Mutational analysis of a minibinder designed against a DUF5655 domain-containing protein

The target was a bacterial DUF5655 domain-containing protein, represented by the sequence: MDINSFLNELLHELSQLDFIDRVDFHLEIITIKGRVFLKKELYFLEIYYNEQTGTTAFALIENRKRIWGIDYDNVKEWHEHPIENPEIHKAITNKSISEVLKELQKIYDSL

The starting design was a minibinder of 79 residues: MIRVRADFLDGPGVRAIITVIDGDRITVSAFADVDGELPSLSDLRRGSRDDADLLRAEVFDDEADAEAFVDELKREYRQ

Predicted starting complex, target first:
């Protein structure tokens, strides 16, 4: 997926949620980096995407620490950093942007 | 490098305010409803008026002026 399509899908999905305040993204030639600020101000979702490698990272940040994440890279493939133990890499199946944001919603509701 | 910012609103009227910063060309677009997909990044950079959900679009050459416009839109449409 090219970065323009990734950003468009991401913005559309974020616009449908009631707990997102604002977003700030930087687009390079093949990468997206940025932050999704939540209505609970202690938290933001950090996002990285590289269209060439497919490298993808979603990281929920609390006070400068990742407390949860879902990532893809060519070595580990899809994995989660679960909220109960964010230091581990739990293998998971392929996740869409929609599926990642559904998990974020569940976590957000319990924060 | 292109920067894209979005502000999401809960009130009736405007749902999303999208700012695209491409060097000294800054486009701010306000959308009423997003039942369909948002416009492409190319359309957002141009400030296209082909989208039926597009209520307002303005172009700026200064980031502070664009931010002031975004703040004005938030005051007008946050209810």
């Amino acid at each position: 997926m090219d970065i323009n399509s990734f950003l468009n899908e991401l913005l559309h999905e974020l616009s449908q949620l009631d707990f997102i305040d604002r977003v700030d993204f930087h687009l390079e030639i093949i990468t997206i980096k940025g932050r999704v600020f939540l209505k609970k101000e202690l938290y933001f979702l950090e996002i990285y995407y590289n269209e060439q490698t497919g490298t993808t990272a979603f990281a929920l940040i609390e006070n400068r620490k990742r407390i949860w994440g879902i990532d893809y890279d060519n070595v580990k493939e899809w994995h989660e950093h679960p909220i109960e133990n964010p230091e581990i890499h739990k293998a998971i199946t392929n996740k869409s942007i929609s599926e990642v944001l559904k998990e974020l919603q569940k976590i957000y509701d319990s924060l | 490098m292109i920067r894209v910012r979005a502000d999401f609103l809960d009130g009736p009227g405007v749902r999303a305010i999208i700012t695209v910063i491409d060097g000294d060309r800054i486009t701010v677009s306000a959308f009423a409803d997003v039942d369909g997909e948002l416009p492409s990044l190319s359309d957002l950079r141009r400030g296209s008026r082909d989208d039926a959900d597009l209520l307002r679009a303005e172009v700026f050459d200064d980031e502070a002026d664009a931010e002031a416009f975004v703040d004005e839109l938030k005051r007008e449409y946050r209810q």

All structures and effects on binding described here were computed predictions, not laboratory measurements.

The first step introduced Val4Ala+Leu38Ser into the binder, and predicted affinity for the target worsened. Val4, in the binder's first strand, had formed a backbone hydrogen bond with target Phe25 while its side chain rested against target Leu7 and Leu27. Alanine kept the bond and touched Phe25 but reached neither leucine. In a binder loop, Ser38 lost the contact with target Leu11 and the backbone hydrogen bond to target Asn8. Both mutations removed nonpolar surface, so either could have been responsible. The starting design was kept.

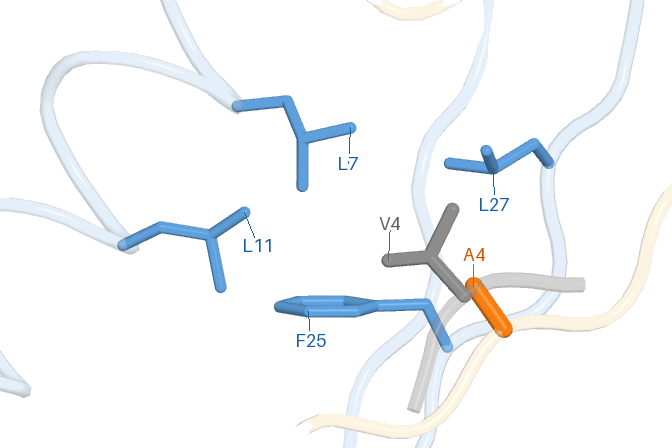
Val4Ala near target Leu7, Leu11, Phe25 and Leu27, with the old side chain in gray, the new one in orange and target residues in blue. The close-ups each come from a single predicted structure, whose polar contacts are dashed; some don't hold up in repeat predictions, and the text doesn't count them.

The modelled outcome of Val4Tyr+Asp10His was a less stable complex. Tyr4 lay against target Leu7 and Phe25 but not Leu27, and binder Leu38 and Pro39 lost their hydrogen bonds to target Asn8, suggesting that the large ring had shifted the binder. Loop residue 10 exchanged a salt bridge with target Lys39 for contact with target Asp18 and a hydrogen bond to the backbone of target Ile20. Neither mutation was retained.

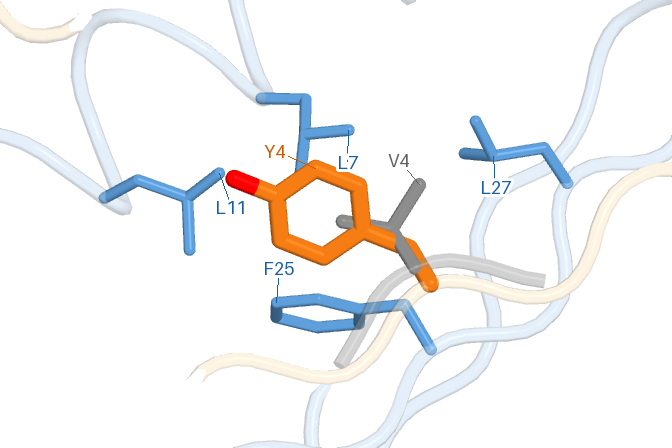
Val4Tyr with target Leu7, Leu11, Phe25 and Leu27.

In the mutant Arg15His+Asp35Tyr, predicted target binding was diminished. His15, in the second strand, preserved arginine's hydrogen bond to the backbone of target Ser15, and loop residue 35 only grazed target His12 in either form. Apart from a lost contact between binder Val4 and target Leu27, the interface offered little explanation. The pair was discarded.

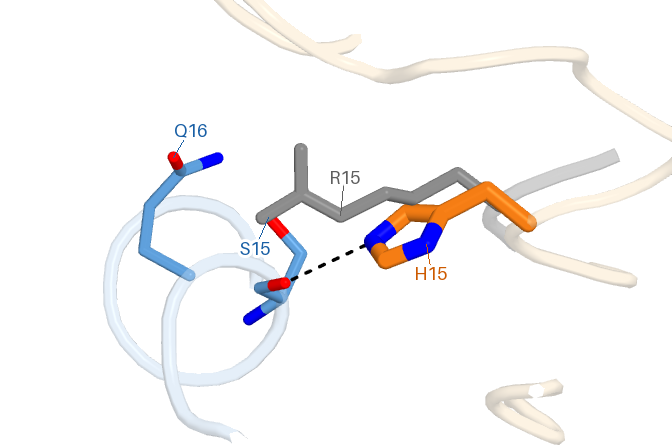
Arg15His beside target Ser15 and Gln16.

Computed binding after Met1Ser+Arg3Ile remained comparable to that of the starting design, which stayed the best design so far. Serine largely gave up the terminal methionine's contacts with target His26 and Glu28, while Ile3, in the first strand, leaned on His26 as arginine had. Binder Val4 again lost target Leu27, so that contact appeared dispensable, as did the Met1 side chain.

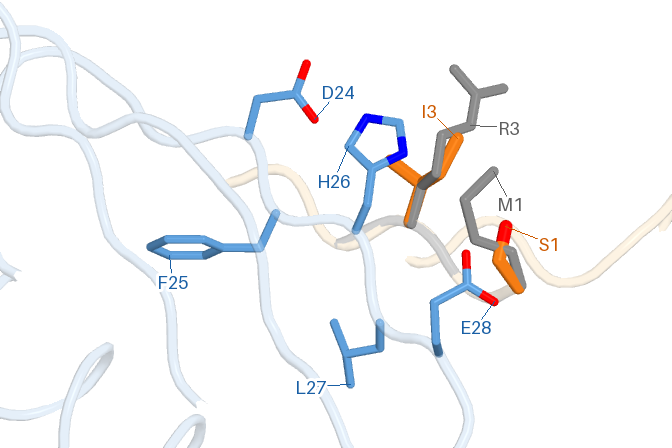
Met1Ser+Arg3Ile along target residues Asp24 to Glu28.

The next step tested Val4Gln+Asp7Glu, and predicted affinity worsened greatly. The binder could not be placed reliably on the target, leaving the new contacts unknown. Binder Asp7 had been only at the fringe of target Asp21 and Arg22, whereas Val4 had sat against two target leucines. A polar amide in that nonpolar site was thus the likelier cause, although the two first-strand mutations were not separated. Both were dropped.

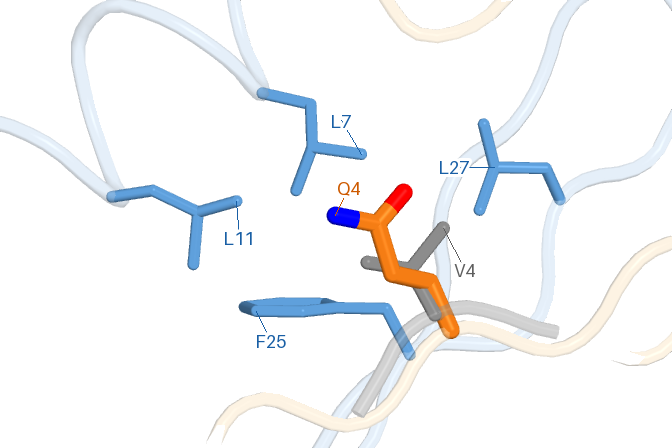
The site of Val4Gln, with target Leu7, Leu11, Phe25 and Leu27.

Asp10Pro+Arg15Lys left the predicted stability of the complex essentially unchanged and was not adopted. Lys15 maintained the hydrogen bond to the backbone of target Ser15, while proline removed the salt bridge to target Lys39. That bridge probably contributed little, as is common for charge pairs exposed to water.

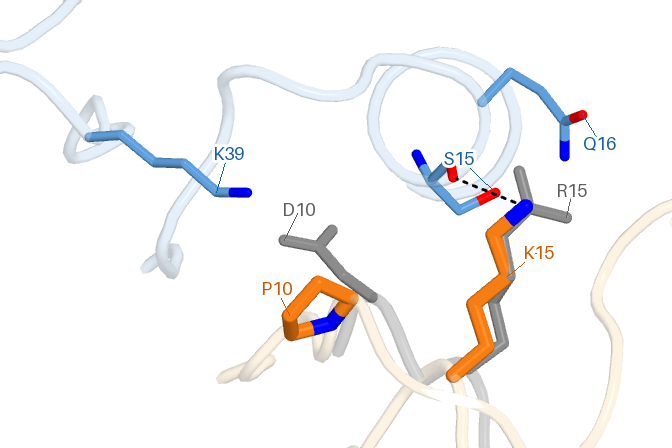
Asp10Pro+Arg15Lys with target Ser15, Gln16 and Lys39.

The mutant Arg3Lys+Arg5Glu showed diminished binding in the prediction. Lys3 still touched target His26. Arg5, also in the first strand, had formed a salt bridge with target Asp24, and glutamate instead placed a negative charge beside that carboxylate. Replacing attraction with repulsion plausibly explained the loss, and the pair was rejected.

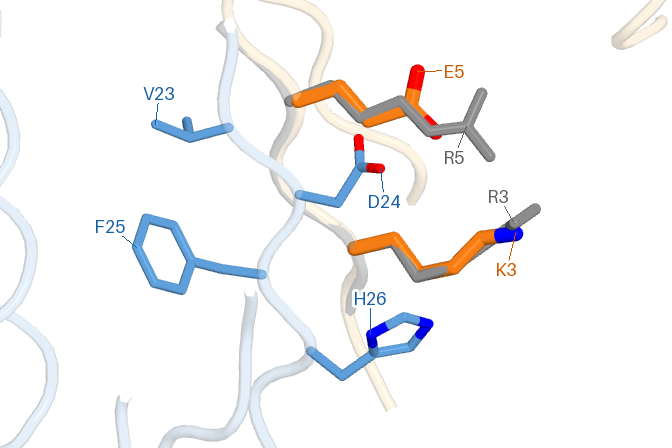
Arg3Lys+Arg5Glu opposite target Val23, Asp24, Phe25 and His26.

Predicted binding after Val4Phe+Ser40Glu deteriorated. Phe4 contacted target Leu11 and Phe25 in place of Leu7 and Leu27, while loop residue 40 stayed marginal to target Asn8. Elsewhere, binder Phe8 lost contact with target Leu14, and binder Leu38 lost its hydrogen bond to target Asn8. As with tyrosine, an aromatic ring at position 4 seemed too bulky to fit without disturbing other contacts. The starting design was kept.

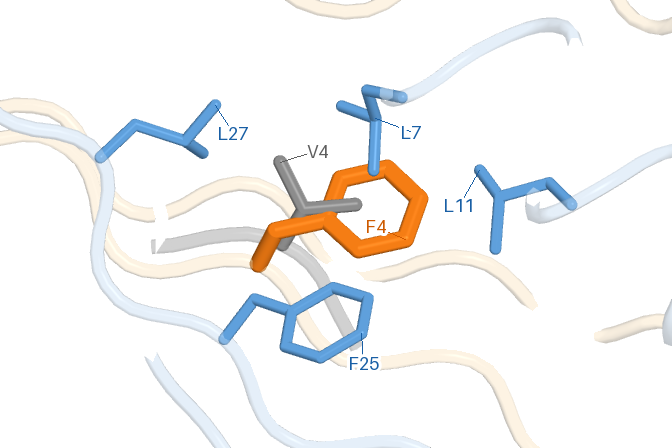
Val4Phe among target Leu7, Leu11, Phe25 and Leu27.

With Val28Phe+Leu38Val, computed affinity worsened sharply. Val38 retained the hydrogen bond to target Asn8 and the contact with target Leu11, and also reached target His12, so the contacts did not explain the result. Residue 28, in the third strand, made no consistent target contact before or after; phenylalanine there may have strained the binder's own fold. Neither mutation was carried forward.

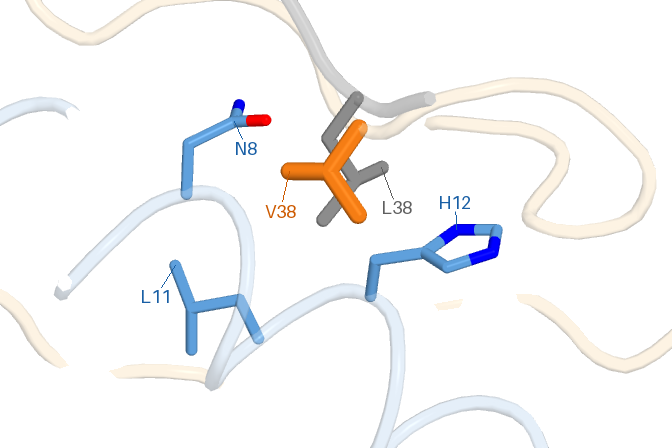
Leu38Val with target Asn8, Leu11 and His12.

The predicted outcome of Arg5Leu+Arg56Glu was a complex of about the same stability. Leu5 still lay against target Asp24 but, being uncharged, could not form a salt bridge with it. Binder Arg3 took over that bridge, which may explain why losing the charge at position 5 was tolerated when reversing it had not been. Binder Val4 lost its contact with target Leu27, and residue 56, in the binder's fourth strand, had no lasting contact with the target in either form. The pair was not kept.

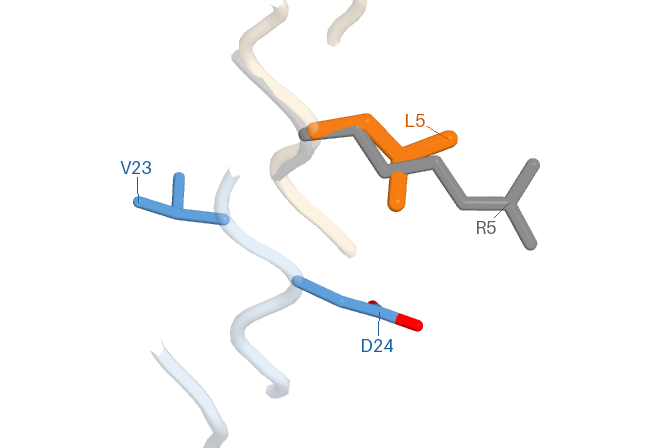
Arg5Leu with target Val23 and Asp24.

In the mutant Ala6Arg+Glu37Lys, modelled target binding was greatly diminished. Arg6 kept the first strand's backbone hydrogen bond with target Val23, but binder Val4 lost target Leu7, and binder Leu38 lost both its bond to target Asn8 and its contact with target Leu11. Loop residue 37 also lost its slight contact with target Asn8 and His12. A long, charged side chain at position 6 may have wedged the binder away from the target helix. The pair was discarded.

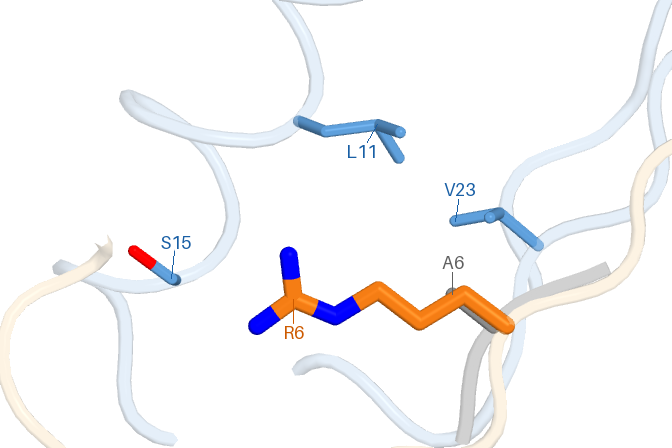
Ala6Arg with target Leu11, Ser15 and Val23.

Expected binding after Phe8Tyr+Pro39Leu remained comparable. Like phenylalanine, Tyr8 in the first strand nestled against target Leu14, Ser15 and Ile20 and paired through its backbone with target Asp21. It added a hydrogen bond to the backbone of target Leu11. Leu39, in the loop, also touched Leu11 and kept the bond to target Asn8. The extra contacts brought no clear gain, and the mutations were not adopted.

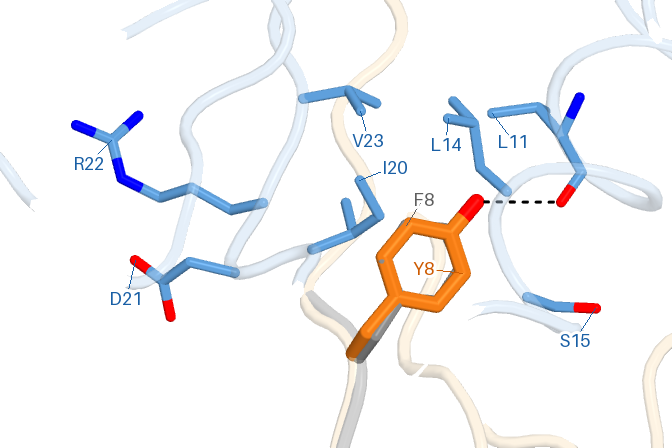
Phe8Tyr with target residues including Leu11, Leu14, Ser15, Ile20 and Asp21.

The following step introduced Arg5Val+Glu37Arg, and predicted affinity was maintained. Val5 touched target Arg22 and Asp24 but could not form a salt bridge. Binder Arg3 again took over the bridge to Asp24, and binder Asp7 formed another with Arg22, which may have compensated. Arg37 remained peripheral, and the tolerance of a positive charge there pointed to Ala6Arg as the likelier cause of the loss with Ala6Arg+Glu37Lys. The best design so far did not change.

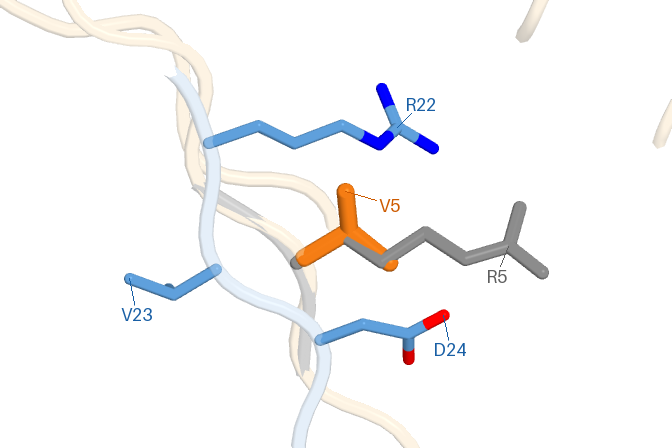
Arg5Val opposite target Arg22, Val23 and Asp24.

Val4Leu+Ala6Val left the modelled complex about as stable as before. Both residues kept their backbone hydrogen bonds, Leu4 contacted target Leu7 and Phe25, and binder Ile2 picked up the side-chain contact with target Leu27. Although binder Leu38 and Pro39 lost their bonds to target Asn8, modestly larger aliphatic side chains appeared acceptable at positions 4 and 6. The starting design was retained.

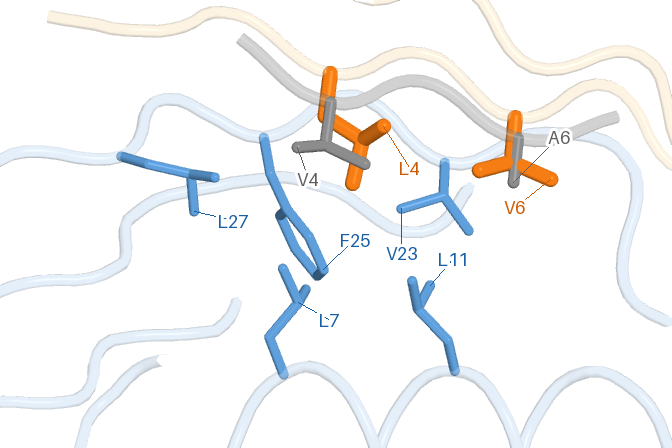
Val4Leu+Ala6Val with target Leu7, Leu11, Val23, Phe25 and Leu27.

In the mutant Pro39Leu+Leu41Tyr, predicted target binding was diminished. Leu39 kept its hydrogen bond to target Asn8 and touched target Leu7. In the binder's first helix, however, Tyr41 largely lost leucine's contact with target Asn4, and binder Gly36 no longer bonded to target His12. Since Pro39Leu had been tolerated alongside Phe8Tyr, Leu41Tyr was the more probable cause. Both mutations were dropped.

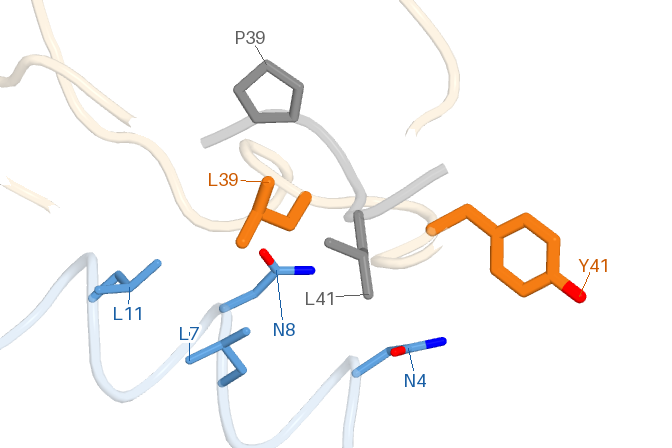
Pro39Leu+Leu41Tyr with target Asn4, Leu7, Asn8 and Leu11, the earlier binder superimposed on the new pose.

Computed binding after Arg5Leu+Glu37Pro improved. Leu5 lay against target Asp24, while binder Arg3 supplied the salt bridge that Arg5 had made. Pro37 only brushed target His12, but proline restricts the backbone and may have steadied the loop along the target helix. Arg5Leu+Arg56Glu had given the same transfer of the salt bridge without a predicted gain, which suggested a role for proline without isolating it. Arg5Leu+Glu37Pro became the best design so far.

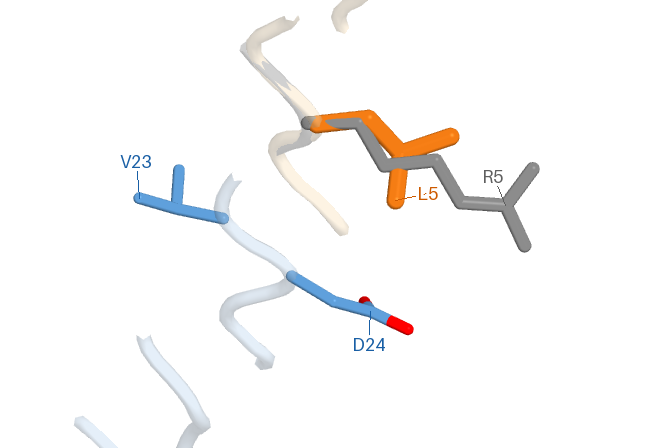
Arg5Leu beside target Val23 and Asp24.

Ala6Asp+Asp10Tyr was introduced on the new background, and predicted affinity worsened severely. No reliable arrangement of the complex emerged. Loss of the bridge from binder Asp10 to target Lys39 had been tolerated earlier, so a charge at position 6, next to the nonpolar target Val23, was the likelier cause. The pair was rejected.

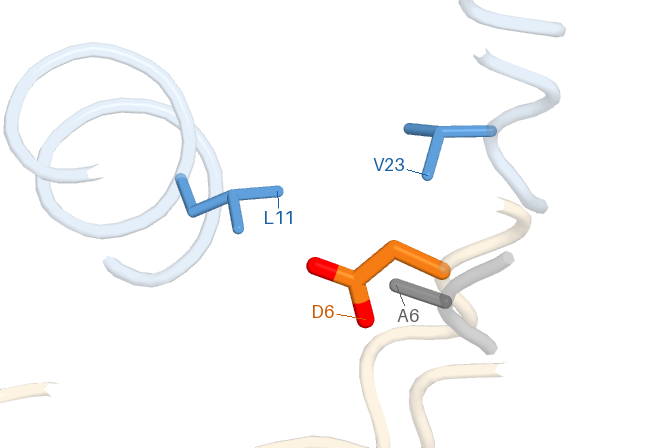
The site of Ala6Asp, with target Leu11 and Val23.

The modelled outcome of Arg3Glu+Phe8Leu was a strongly destabilized complex. Glu3 replaced the salt bridge to target Asp24 with a like-charge pairing, and Leu8 kept contact with target Ser15 and Ile20 but no longer reached target Leu14. Repulsion and poorer filling of the site could both have contributed, and neither mutation was kept.

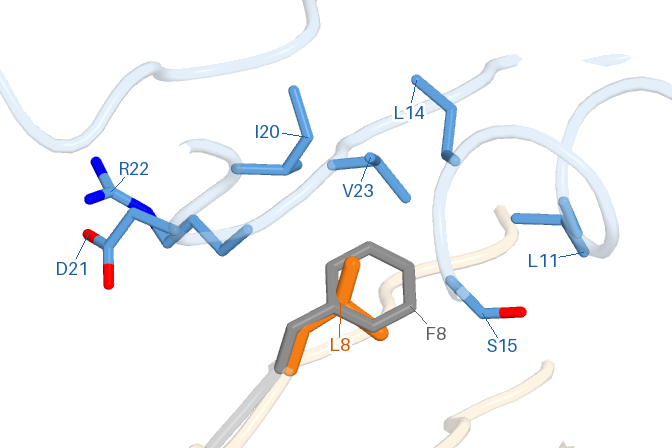
Phe8Leu with target residues including Leu14, Ser15, Ile20 and Asp21.

In the mutant Gly11Ser+Leu55Val, predicted target binding was enhanced, and both mutations were carried forward. Neither binder residue, 11 in a loop or 55 in the fourth strand, contacted the target consistently before or after mutation. The contacts therefore did not explain the gain, which may have arisen within the binder's own fold.

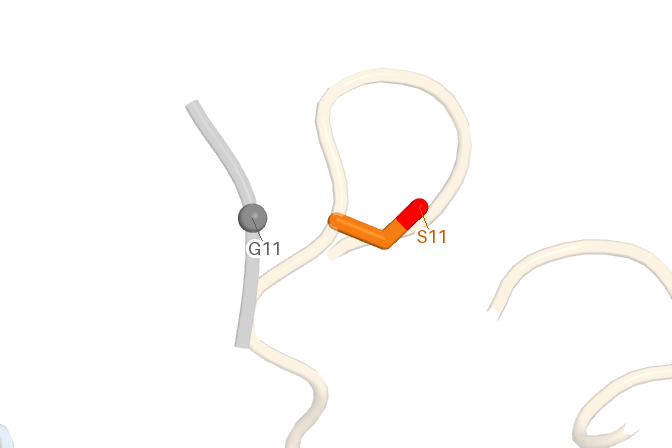
Gly11Ser, with no target residue near enough to be drawn.

The best design overall carried Arg5Leu+Gly11Ser+Glu37Pro+Leu55Val and was predicted to bind better than the starting design: MIRVLADFLDSPGVRAIITVIDGDRITVSAFADVDGPLPSLSDLRRGSRDDADLVRAEVFDDEADAEAFVDELKREYRQ

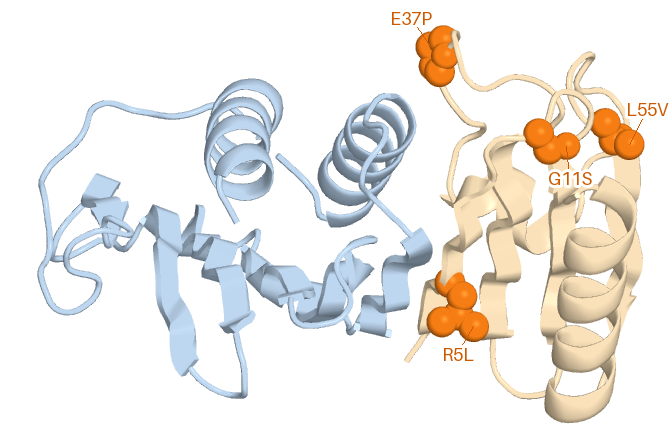
The final complex, with the target in pale blue, the binder in pale orange and the mutated side chains as orange spheres.

The predictions favored a binder whose first strand paired with the target through the backbones of positions 2, 4, 6 and 8, while loop positions 34, 36, 38 and 39 hydrogen-bonded to the target helix. They favored valine or leucine at position 4, a small nonpolar residue at 6, an aromatic ring at 8, leucine at 38 and 41, and an arginine at 3 or 5 to meet target Asp24, with Leu5 doing best alongside Pro37. Although mutations were always tested in pairs, the predictions argued against very small, polar or aromatic residues at 4, charge at 6, acidic residues at 3 or 5, and added bulk at 28 or 41.